The target is a VOC domain-containing protein, a member of the vicinal oxygen chelate family. The site of interest is a stretch of beta sheet and the loops around it, and the binder is a helical miniprotein of 64 residues.

Target sequence: MLSNARAFSGFAVDDIATAKSFYSDTLGLEVTEEDMGLLGLHLPRGPVVLIYPKPDHTPASFTILNFAVGDVEKAVDALTERGIRFLQYDGFDQDDKGIMRGNGPDIAWFTDPAGNVLSVLAES

Starting binder: SESPFAAFLRKSKTKETAREAFSVFAESMLARAEANKGNKEDADVLVSILVAFQHQFQRRLARL

The predicted pose of the binder on its target:
């Protein structure tokens, strides 16, 4: 029965070394090197996420990982200072920092170096 | 600045009124996503907003 099974998720990147630097250094997350050249992404209050290499990785347009934070503008400012460029979507009302307000929680989107889409969003 | 739907959710005092607030928002966002189905990126953005609101809704529900 899957209802009693432990589960974990994963996603692909095109360059493991670049991904390690991004998730560890730029995002400040705990990243471990796993067997077979994989990365373990250790999230607070969440299961380990496996990052695996796929040299021909084609990223999806949907968001694969969301970070709920207490202050979106503060998070966006900090990540921008670390070199992250937040996405601007034509047809959506976002400020010059990439923050969308007024359509639910404040939210902003960015990509990892492999083009995977991530977000920071208001926890409350 | 807080959206009208987020304000409605925050002001909900029972699980029932919180579910109503979320349902109204979810129906609105899904309708917008359907209207944008010819633009996959835009539809994915709208679904992302819905997922963000679902997260807030679950947190509010846990506190009621």
């Amino acid at each position: 029965m899957l209802s009693n099974a432990r589960a974990f998720s994963g996603f692909a990147v095109d360059d493991i070394a670049t991904a390690k630097s991004f998730y560890s250094d730029t995002l400040g997350l705990e990243v471990t090197e796993e067997d077979m050249g994989l990365l373990g992404l250790h999230l607070p209050r969440g299961p380990v996420v496996l990052i695996y290499p796929k040299p021909d990785h084609t990223p999806a347009s949907f968001t694969i990982l969301n970070f709920a934070v207490g202050d979106v503008e503060k998070a966006v400012d900090a990540l921008t200072e670390r070199g992250i460029r937040f996405l601007q979507y034509d047809g959506f009302d976002q400020d010059d920092k990439g923050i969308m307000r007024g359509n639910g929680p404040d939210i902003a989107w960015f990509t990892d170096p492999a083009g995977n889409v991530l977000s920071v969003l208001a926890e409350s | 600045s807080e959206s009208p739907f987020a304000a409605f959710l925050r002001k909900s005092k029972t699980k029932e009124t919180a579910r109503e607030a979320f349902s109204v928002f979810a129906e609105s966002m899904l309708a917008r996503a359907e209207a944008n189905k010819g633009n996959k990126e835009d539809a994915d953005v709208l679904v992302s907003i819905l997922v963000a609101f679902q997260h807030q809704f679950q947190r509010r529900l846990a506190r009621l």

The target's strands contribute Ala68, Met100, Trp109, Leu121 and Ala122, among others. Its loops add Ser61 to Thr63, Tyr89, Phe92, Gly102 to Pro105, and the terminal Glu123 and Ser124. The binder lays its third helix across this surface. Every binder residue discussed here is numbered below 60, and every target residue above it.

All structures and outcomes here come from computation, and none from measurement. Each trial makes several substitutions in the parent sequence, meaning the best design so far, and is compared with it. Substitutions carry forward only when the variant ranks higher.

Trial 1. Does the binder attach better after R32N+K40S? Its Arg32, on helix 2, hydrogen-bonds to the target's Asn103, while Lys40, on helix 3, just grazes Ser61.

Result: No, it is predicted to attach far less well. The variant has no reliable placement on the target, so its contacts are unknown. Asparagine may be too short to reach across from helix 2 as arginine does.

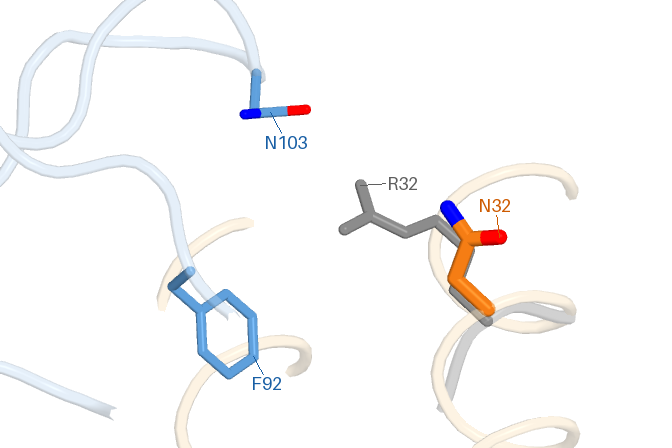
R32N overlaid on the parent's pose near target Phe92 and Asn103, with the old side chain gray, the new one orange and target residues blue. Here and below, any dashes link polar atoms that lie close in one sampled model; the discussion ignores those that don't recur across predictions.

Trial 2. In what direction, if any, does A52I+R59H move binding? On helix 3, Ala52 rests against the target's Pro105 and Leu121, and Arg59 lies against Glu123.

Result: Sharply downward in the prediction, with no dependable bound structure. Branched isoleucine may overfill a space that suits a methyl group, and histidine lacks arginine's reach and steady positive charge beside the glutamate.

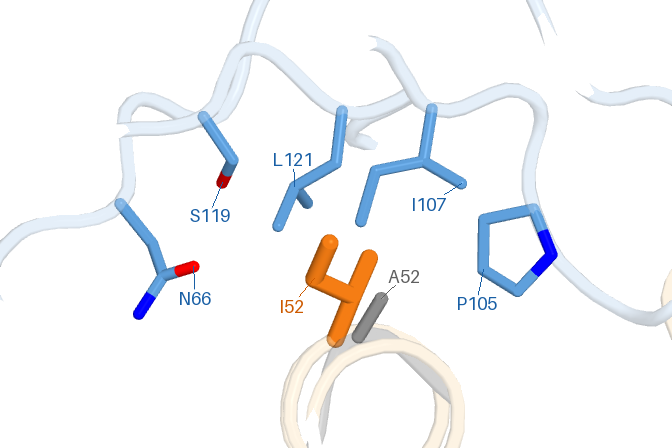
A52I overlaid on the parent's pose, with target Pro105, Ile107 and Leu121.

Trial 3. If we introduce V45I+F53Y, should we expect an improvement? The binder's Val45 nestles among the target's aromatic Tyr89, Phe92 and Trp109, and Phe53, two turns along helix 3, touches Pro105.

Result: No, expect a steep decline. The binder's position becomes uncertain. The substitutions add only a methyl and a hydroxyl, which suggests that at least one of these spots has little room to spare.

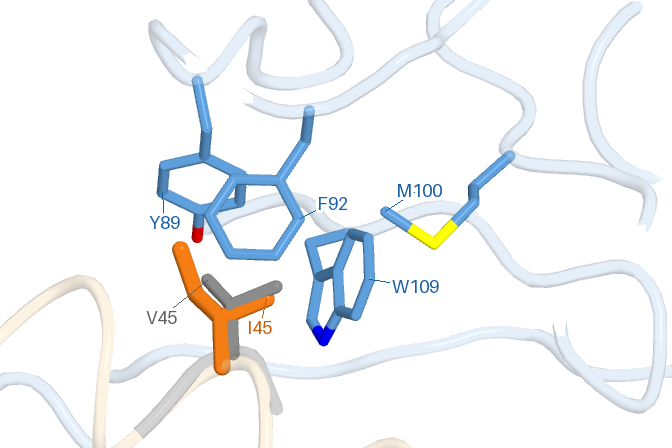
V45I among target Tyr89, Phe92, Met100 and Trp109.

Trial 4. What is the impact of F25R+S48Q on binding strength? Phe25, on helix 2, covers the target's Asn103 and Gly104. Ser48, in the middle of helix 3, sits against Trp109 and hydrogen-bonds to both it and Thr63.

Result: Computed binding strength decreases greatly, and no clear pose emerges. Glutamine can form hydrogen bonds too, but is probably too long to make them where serine does. The new charge at position 25 could also contribute.

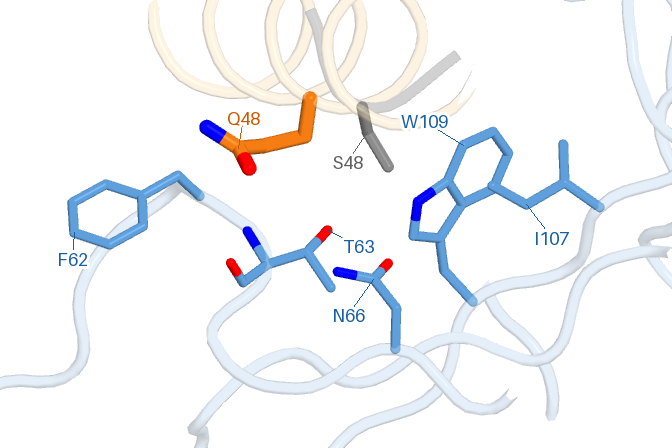
S48Q beside target Thr63, Asn66 and Trp109.

Trial 5. Is R32A+K40E+Q56N predicted to strengthen or weaken binding? Arg32 bonds to the target's Asn103 and Lys40 skims Ser61. Gln56, late in helix 3, touches Pro105 and Ser124 and hydrogen-bonds to the backbone of Ala122 and Ser124.

Result: It is predicted to weaken binding greatly, leaving the complex poorly defined. Asparagine keeps the amide but is one carbon shorter, so it may miss the target's backbone. Alanine also cannot replace the hydrogen bond from Arg32.

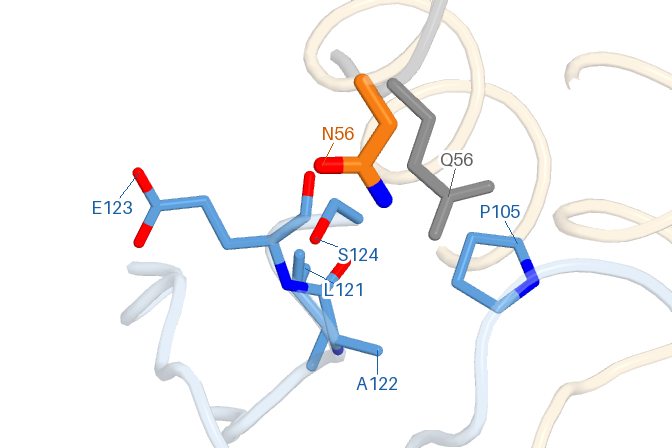
Q56N overlaid on the parent's pose, near target Pro105, Ala122 and Ser124.

Trial 6. How does binding shift, if at all, with V45I+S48D? Both original residues touch the target's Trp109, with Val45 also meeting Tyr89 and Phe92, and Ser48 bonding to Thr63.

Result: Predicted binding shifts downward. The new contacts cannot be read reliably, but burying a charged aspartate beside a tryptophan is likely to be costly, and isoleucine may crowd the aromatic rings.

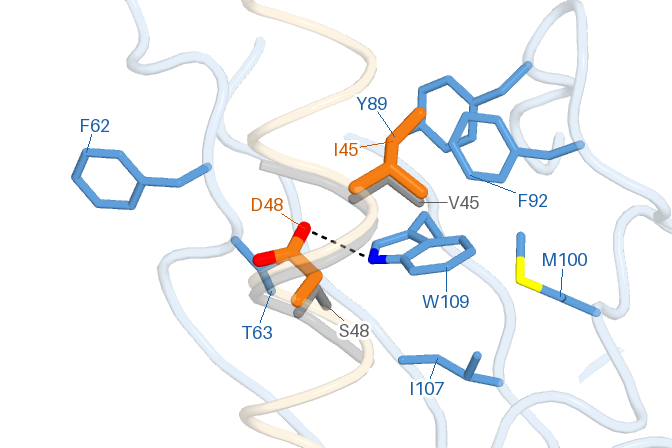
V45I+S48D with target Thr63, Tyr89, Phe92 and Trp109.

Trial 7. After I49K+R59K, does the binder hold on better than before? Its Ile49, on helix 3, presses against the target's Met100 and Trp109, and Arg59 against Glu123.

Result: No, its predicted hold is far weaker, and it finds no convincing position. Position 59 keeps its charge, so the likelier cause is Lys49, which brings a charge to a hydrophobic patch.

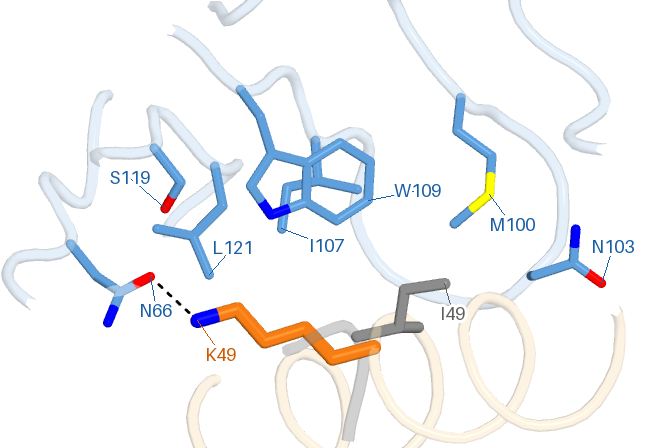
I49K near target Met100, Asn103 and Trp109.

Trial 8. Which way, if any, does K40Q+D44I+S48T move binding? Lys40 only brushes the target's Ser61. Asp44, early in helix 3, lies against Ser61 and Phe62, hydrogen-bonding to the former and to the backbone of the latter. Ser48 bonds to Thr63 and Trp109.

Result: Far downward, as modelled, with no trustworthy pose. Isoleucine's side chain cannot make aspartate's hydrogen bonds, which may explain the drop. Threonine keeps a hydroxyl, but its extra methyl might not fit.

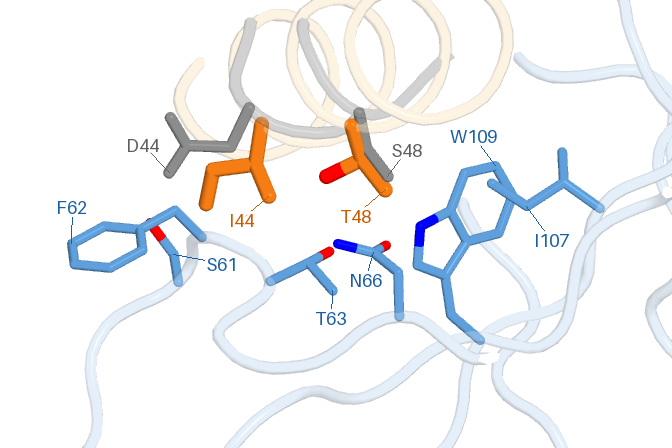
D44I+S48T overlaid on the parent's pose, with target Ser61, Phe62, Thr63 and Trp109.

Trial 9. Should we expect S1Q+D44E to improve the binder? Ser1, at the tip of the chain, makes glancing contact with the target's Arg101 and Asp106, while Asp44 bonds to the loop at Ser61 and Phe62.

Result: No, expect a decline, along with an uncertain bound structure. Glutamate preserves the negative charge, so side-chain length may matter at position 44, although an effect of Gln1 cannot be excluded.

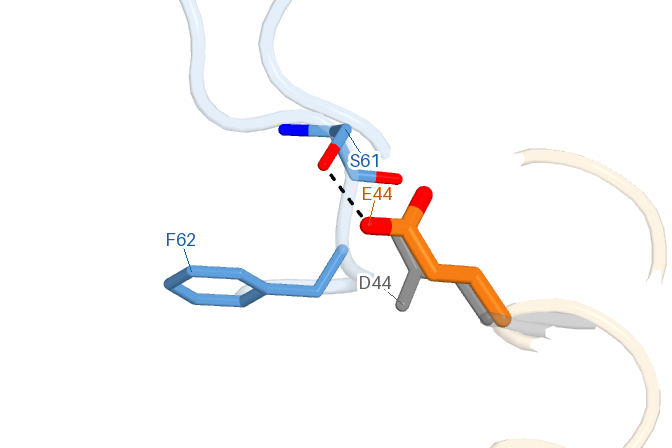
D44E beside target Ser61 and Phe62.

Trial 10. What does F5W+D42K do to binding strength? Phe5, on helix 1, has no consistent contact with the target, and Asp42, on helix 3, leans on the target's Phe92.

Result: Predicted binding strength increases, and this variant becomes the parent sequence. Trp5 lies against Gly102, Gly104 and Pro105, and its backbone hydrogen-bonds to that of Gly102. Lys42 still touches Phe92. Elsewhere, Ile49 gains contact with Phe92 and Asn103, and Phe53 with Gly104, while Ser3 and Phe25 let go of Gly104.

Glycines leave a loop's backbone exposed, which plausibly suits tryptophan's broad, flat ring. The charge reversal at position 42 may help as well.

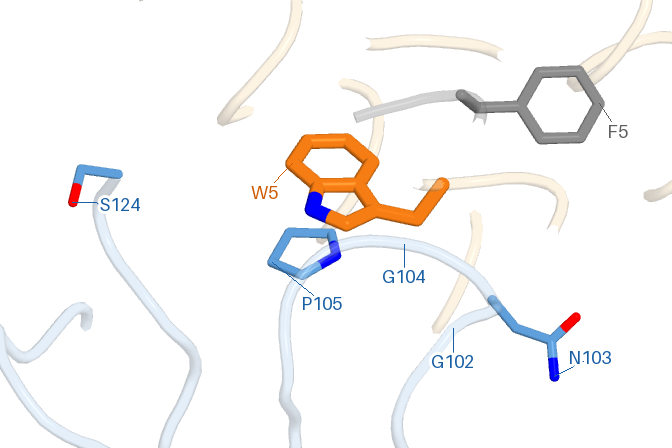
F5W with the target loop from Gly102 to Pro105.

Trial 11. Is S48I+R59N expected to strengthen or weaken binding? In the new parent sequence, Ser48 still bonds to the target's Thr63 and Trp109, and Arg59 hydrogen-bonds to the backbone of Glu123.

Result: It is expected to weaken binding severely, and the binder cannot be placed with confidence. Isoleucine trades the hydroxyl for bulk, and asparagine may fall short of Glu123, so both sets of hydrogen bonds are probably lost.

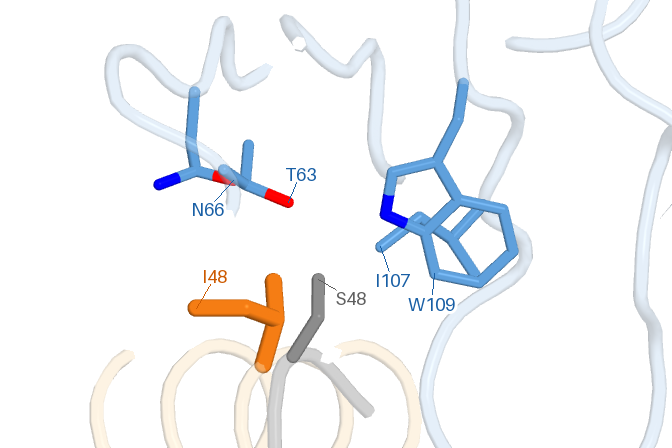
S48I near target Thr63, Ile107 and Trp109.

Trial 12. Does binding shift with A6E+F25Q+H55F, and if so, how? Ala6, on helix 1, makes no lasting contact, and Phe25 touches the target's Asn103. His55, on helix 3, only just reaches Ala68 and Leu121.

Result: Computed binding shifts upward, and all three substitutions join the parent sequence. Phe55 settles against Ala68 and Leu121, and Arg59 gains a salt bridge with Glu123. Neither Glu6 nor Gln25 steadily touches the target. A nonpolar ring probably suits those two hydrophobic strand residues better than histidine does, though its effect is not isolated.

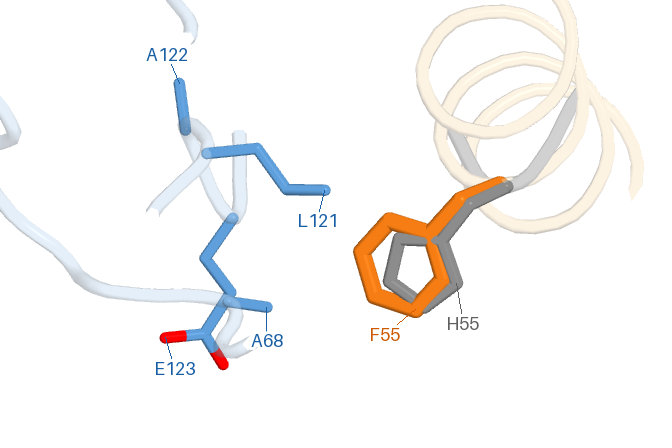
H55F beside target Ala68, Leu121 and Glu123.

Trial 13. Does the binder attach better with D44L+V45L+R59P? Asp44 bonds to the target's Ser61 and Phe62, Val45 sits in the aromatic cluster, and Arg59 holds Glu123 by a salt bridge and a backbone hydrogen bond.

Result: No, modelled attachment is far poorer, with no settled pose. There are several plausible causes: Leu44 gives up polar contacts, Leu45 changes the shape offered to the rings, and Pro59 removes a charge and tends to break helices.

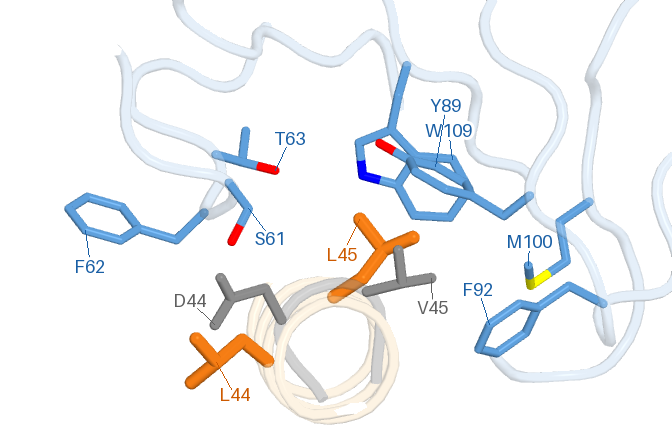
D44L+V45L overlaid on the parent's pose, with target Ser61, Phe62, Tyr89, Phe92 and Trp109.

Trial 14. In what direction, if any, does A33I+F53G take binding? Ala33, on helix 2, has no regular partner on the target, and Phe53 now rests on the target's Asn103 and Gly104.

Result: Strongly upward in the prediction, so both substitutions enter the parent sequence. Ile33 makes no steady contact, and Gly53 merely grazes Pro105. Gln25 gains a hydrogen bond to the backbone of Asn103, and Phe55 and Gln56 now press against Glu123. In exchange, Ile49 leaves Phe92, and Gln56 loses a hydrogen bond to the backbone of Glu123.

Removing the ring may let the binder fit more closely around the target's loop, or Ile33 may alter the binder's own packing. The contacts alone do not explain so large a gain.

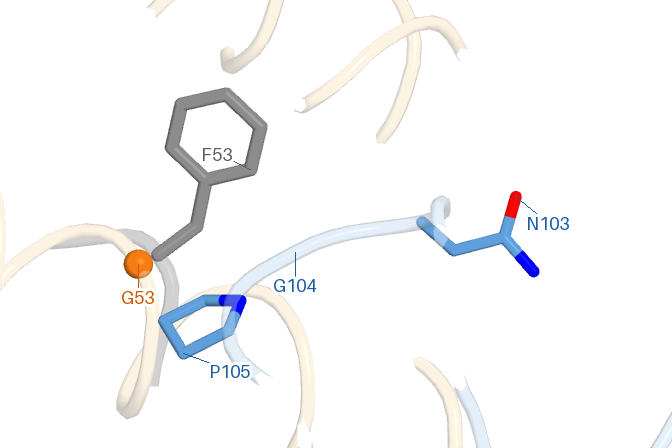
F53G next to target Asn103, Gly104 and Pro105.

Trial 15. If we make E41Q+I49Q, should the binder improve? Glu41, near the start of helix 3, touches the target's Tyr89, and Ile49 meets Met100, Asn103 and Trp109.

Result: No, expect a large decline. Gln41 still touches Tyr89, and Gln49 keeps Met100 and Trp109 but loses Asn103. Trp5 loses its packing and hydrogen bond with Gly102, whose backbone bonds to Ser3 instead. A polar amide is probably a poor replacement for isoleucine on this greasy patch, even though it stays in contact.

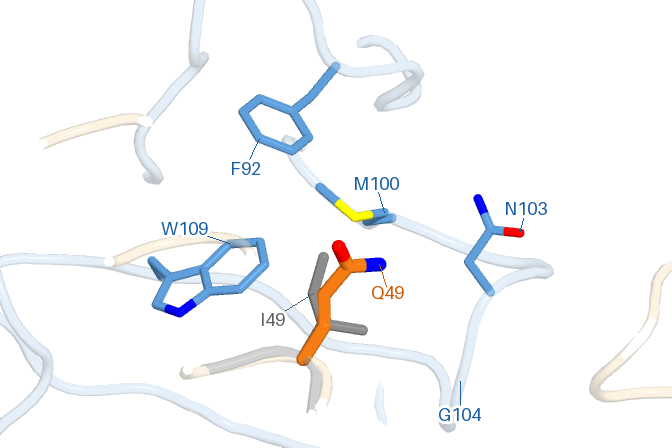
I49Q among target Met100, Asn103 and Trp109.

Trial 16. How does D44L+I49R affect binding strength? Asp44 hydrogen-bonds to the target's Ser61 and Phe62, while Ile49 covers Met100, Asn103 and Trp109.

Result: Predicted strength falls steeply, and the binding geometry is unresolved. Both substitutions appear to mismatch their surroundings, putting a hydrocarbon where hydrogen bonds are made and a charge on a largely nonpolar surface.

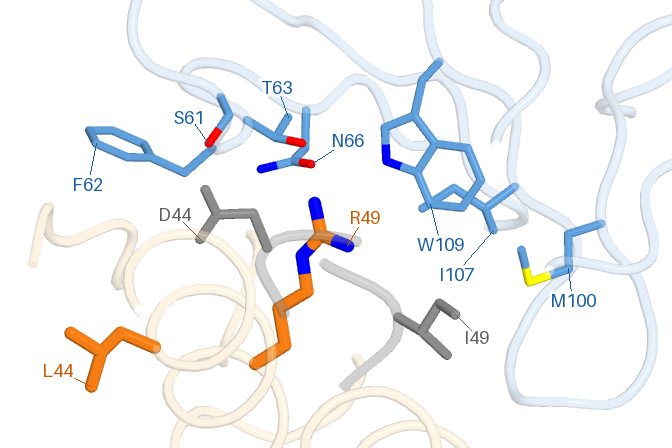
D44L+I49R overlaid on the parent's pose, near target Ser61, Phe62, Met100 and Trp109.

Trial 17. Is K42A+A52E+Q56E predicted to tighten or loosen binding? Lys42 touches the target's Phe92, Ala52 fits against Pro105 and Leu121, and Gln56 bonds to the backbone of Ala122 and Ser124.

Result: It is predicted to loosen binding greatly, with no credible pose to inspect. The new glutamates may be repelled by the target's Glu123. Glu52 may also be too large, and Glu56 lacks glutamine's hydrogen-bond donor.

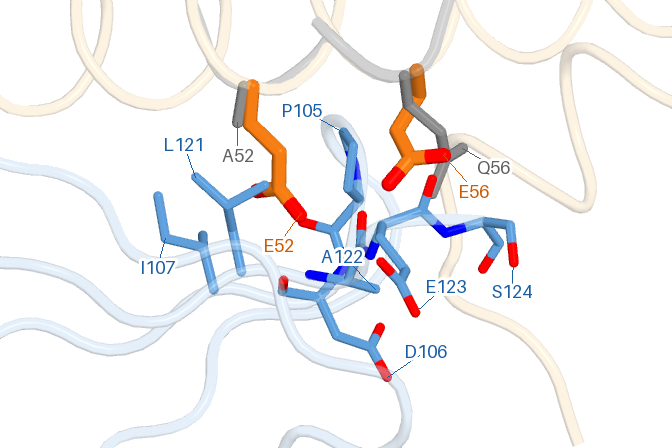
A52E+Q56E overlaid on the parent's pose, with target Pro105 and Leu121 to Ser124.

Trial 18. What shift in binding, if any, comes with D44N+S48I? One helical turn apart, Asp44 bonds to the target's Ser61 and Phe62, and Ser48 to Thr63 and Trp109.

Result: Modelled binding shifts far downward, and the new contacts are uncertain. Losing the small hydroxyl is a likely cause, as in trial 11, so we cannot tell whether asparagine alone would be tolerated at position 44.

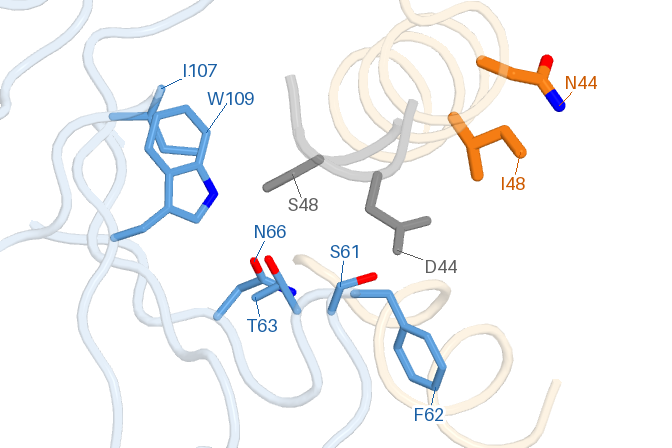
D44N+S48I overlaid on the parent's pose, beside target Ser61, Phe62, Thr63 and Trp109.

Trial 19. After W5L+Q25F+A52Y, does the binder attach better than before? Trp5 lies along the target's glycine-rich loop, Gln25 bonds to the backbone of Asn103, and Ala52 touches Pro105 and Leu121.

Result: No, it is predicted to attach far less well, without a well-defined pose. Tyrosine probably overfills position 52, in keeping with the isoleucine and glutamate variants. Losing the Trp5 ring and the Gln25 amide may add to the cost.

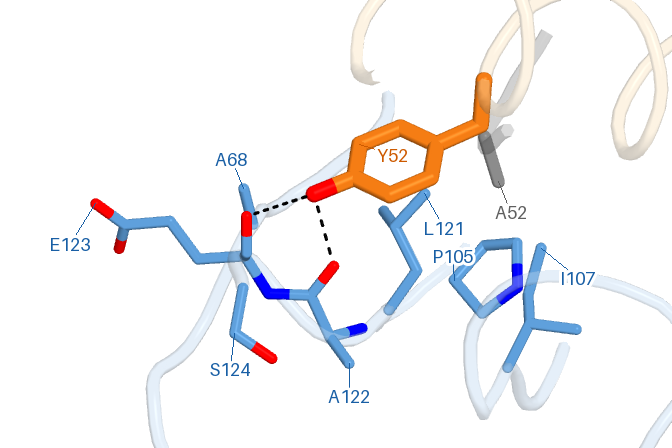
A52Y near target Ala68, Pro105 and Leu121.

The best design overall is the variant from trial 14, which carries F5W+A6E+F25Q+A33I+D42K+F53G+H55F. It is predicted to bind far better than the starting binder, and its interface is modelled with confidence.

Final binder: SESPWEAFLRKSKTKETAREAFSVQAESMLARIEANKGNKEKADVLVSILVAGQFQFQRRLARL

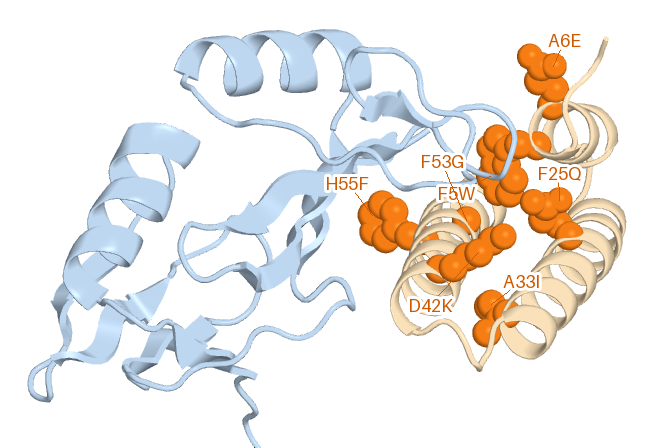
The final complex, with the target pale blue, the binder pale orange and side chains that differ from the start as orange spheres.

So what does this target want from a binder? Because the substitutions always come in groups, the preference at any one position is an inference. The predictions favor an interface carried by helix 3, with a compact hydrophobic middle: Val45 and Leu46 at the target's aromatic cluster, Ile49 on Met100 and Trp109, and a small Ala52 against Pro105 and Leu121. Glu41 and Lys42 flank this patch at Tyr89 and Phe92, and Phe55 adds a nonpolar ring at Ala68.

They also favor polar side chains of particular lengths: Asp44 for the target's Ser61 and Phe62, Ser48 for Thr63 and Trp109, Gln56 for the backbone of Ala122 and Ser124, and Arg59 for Glu123. Around the loop from Gly102 to Pro105, the preferred combination is a broad ring at binder position 5, an amide at 25 and glycine at 53.

The changes to avoid, by these predictions, are added bulk at binder positions 45, 48, 52 and 53, polar or charged residues at 49, hydrophobic or longer ones at 44, shorter ones at 56 and 59, and new negative charge near the target's Glu123.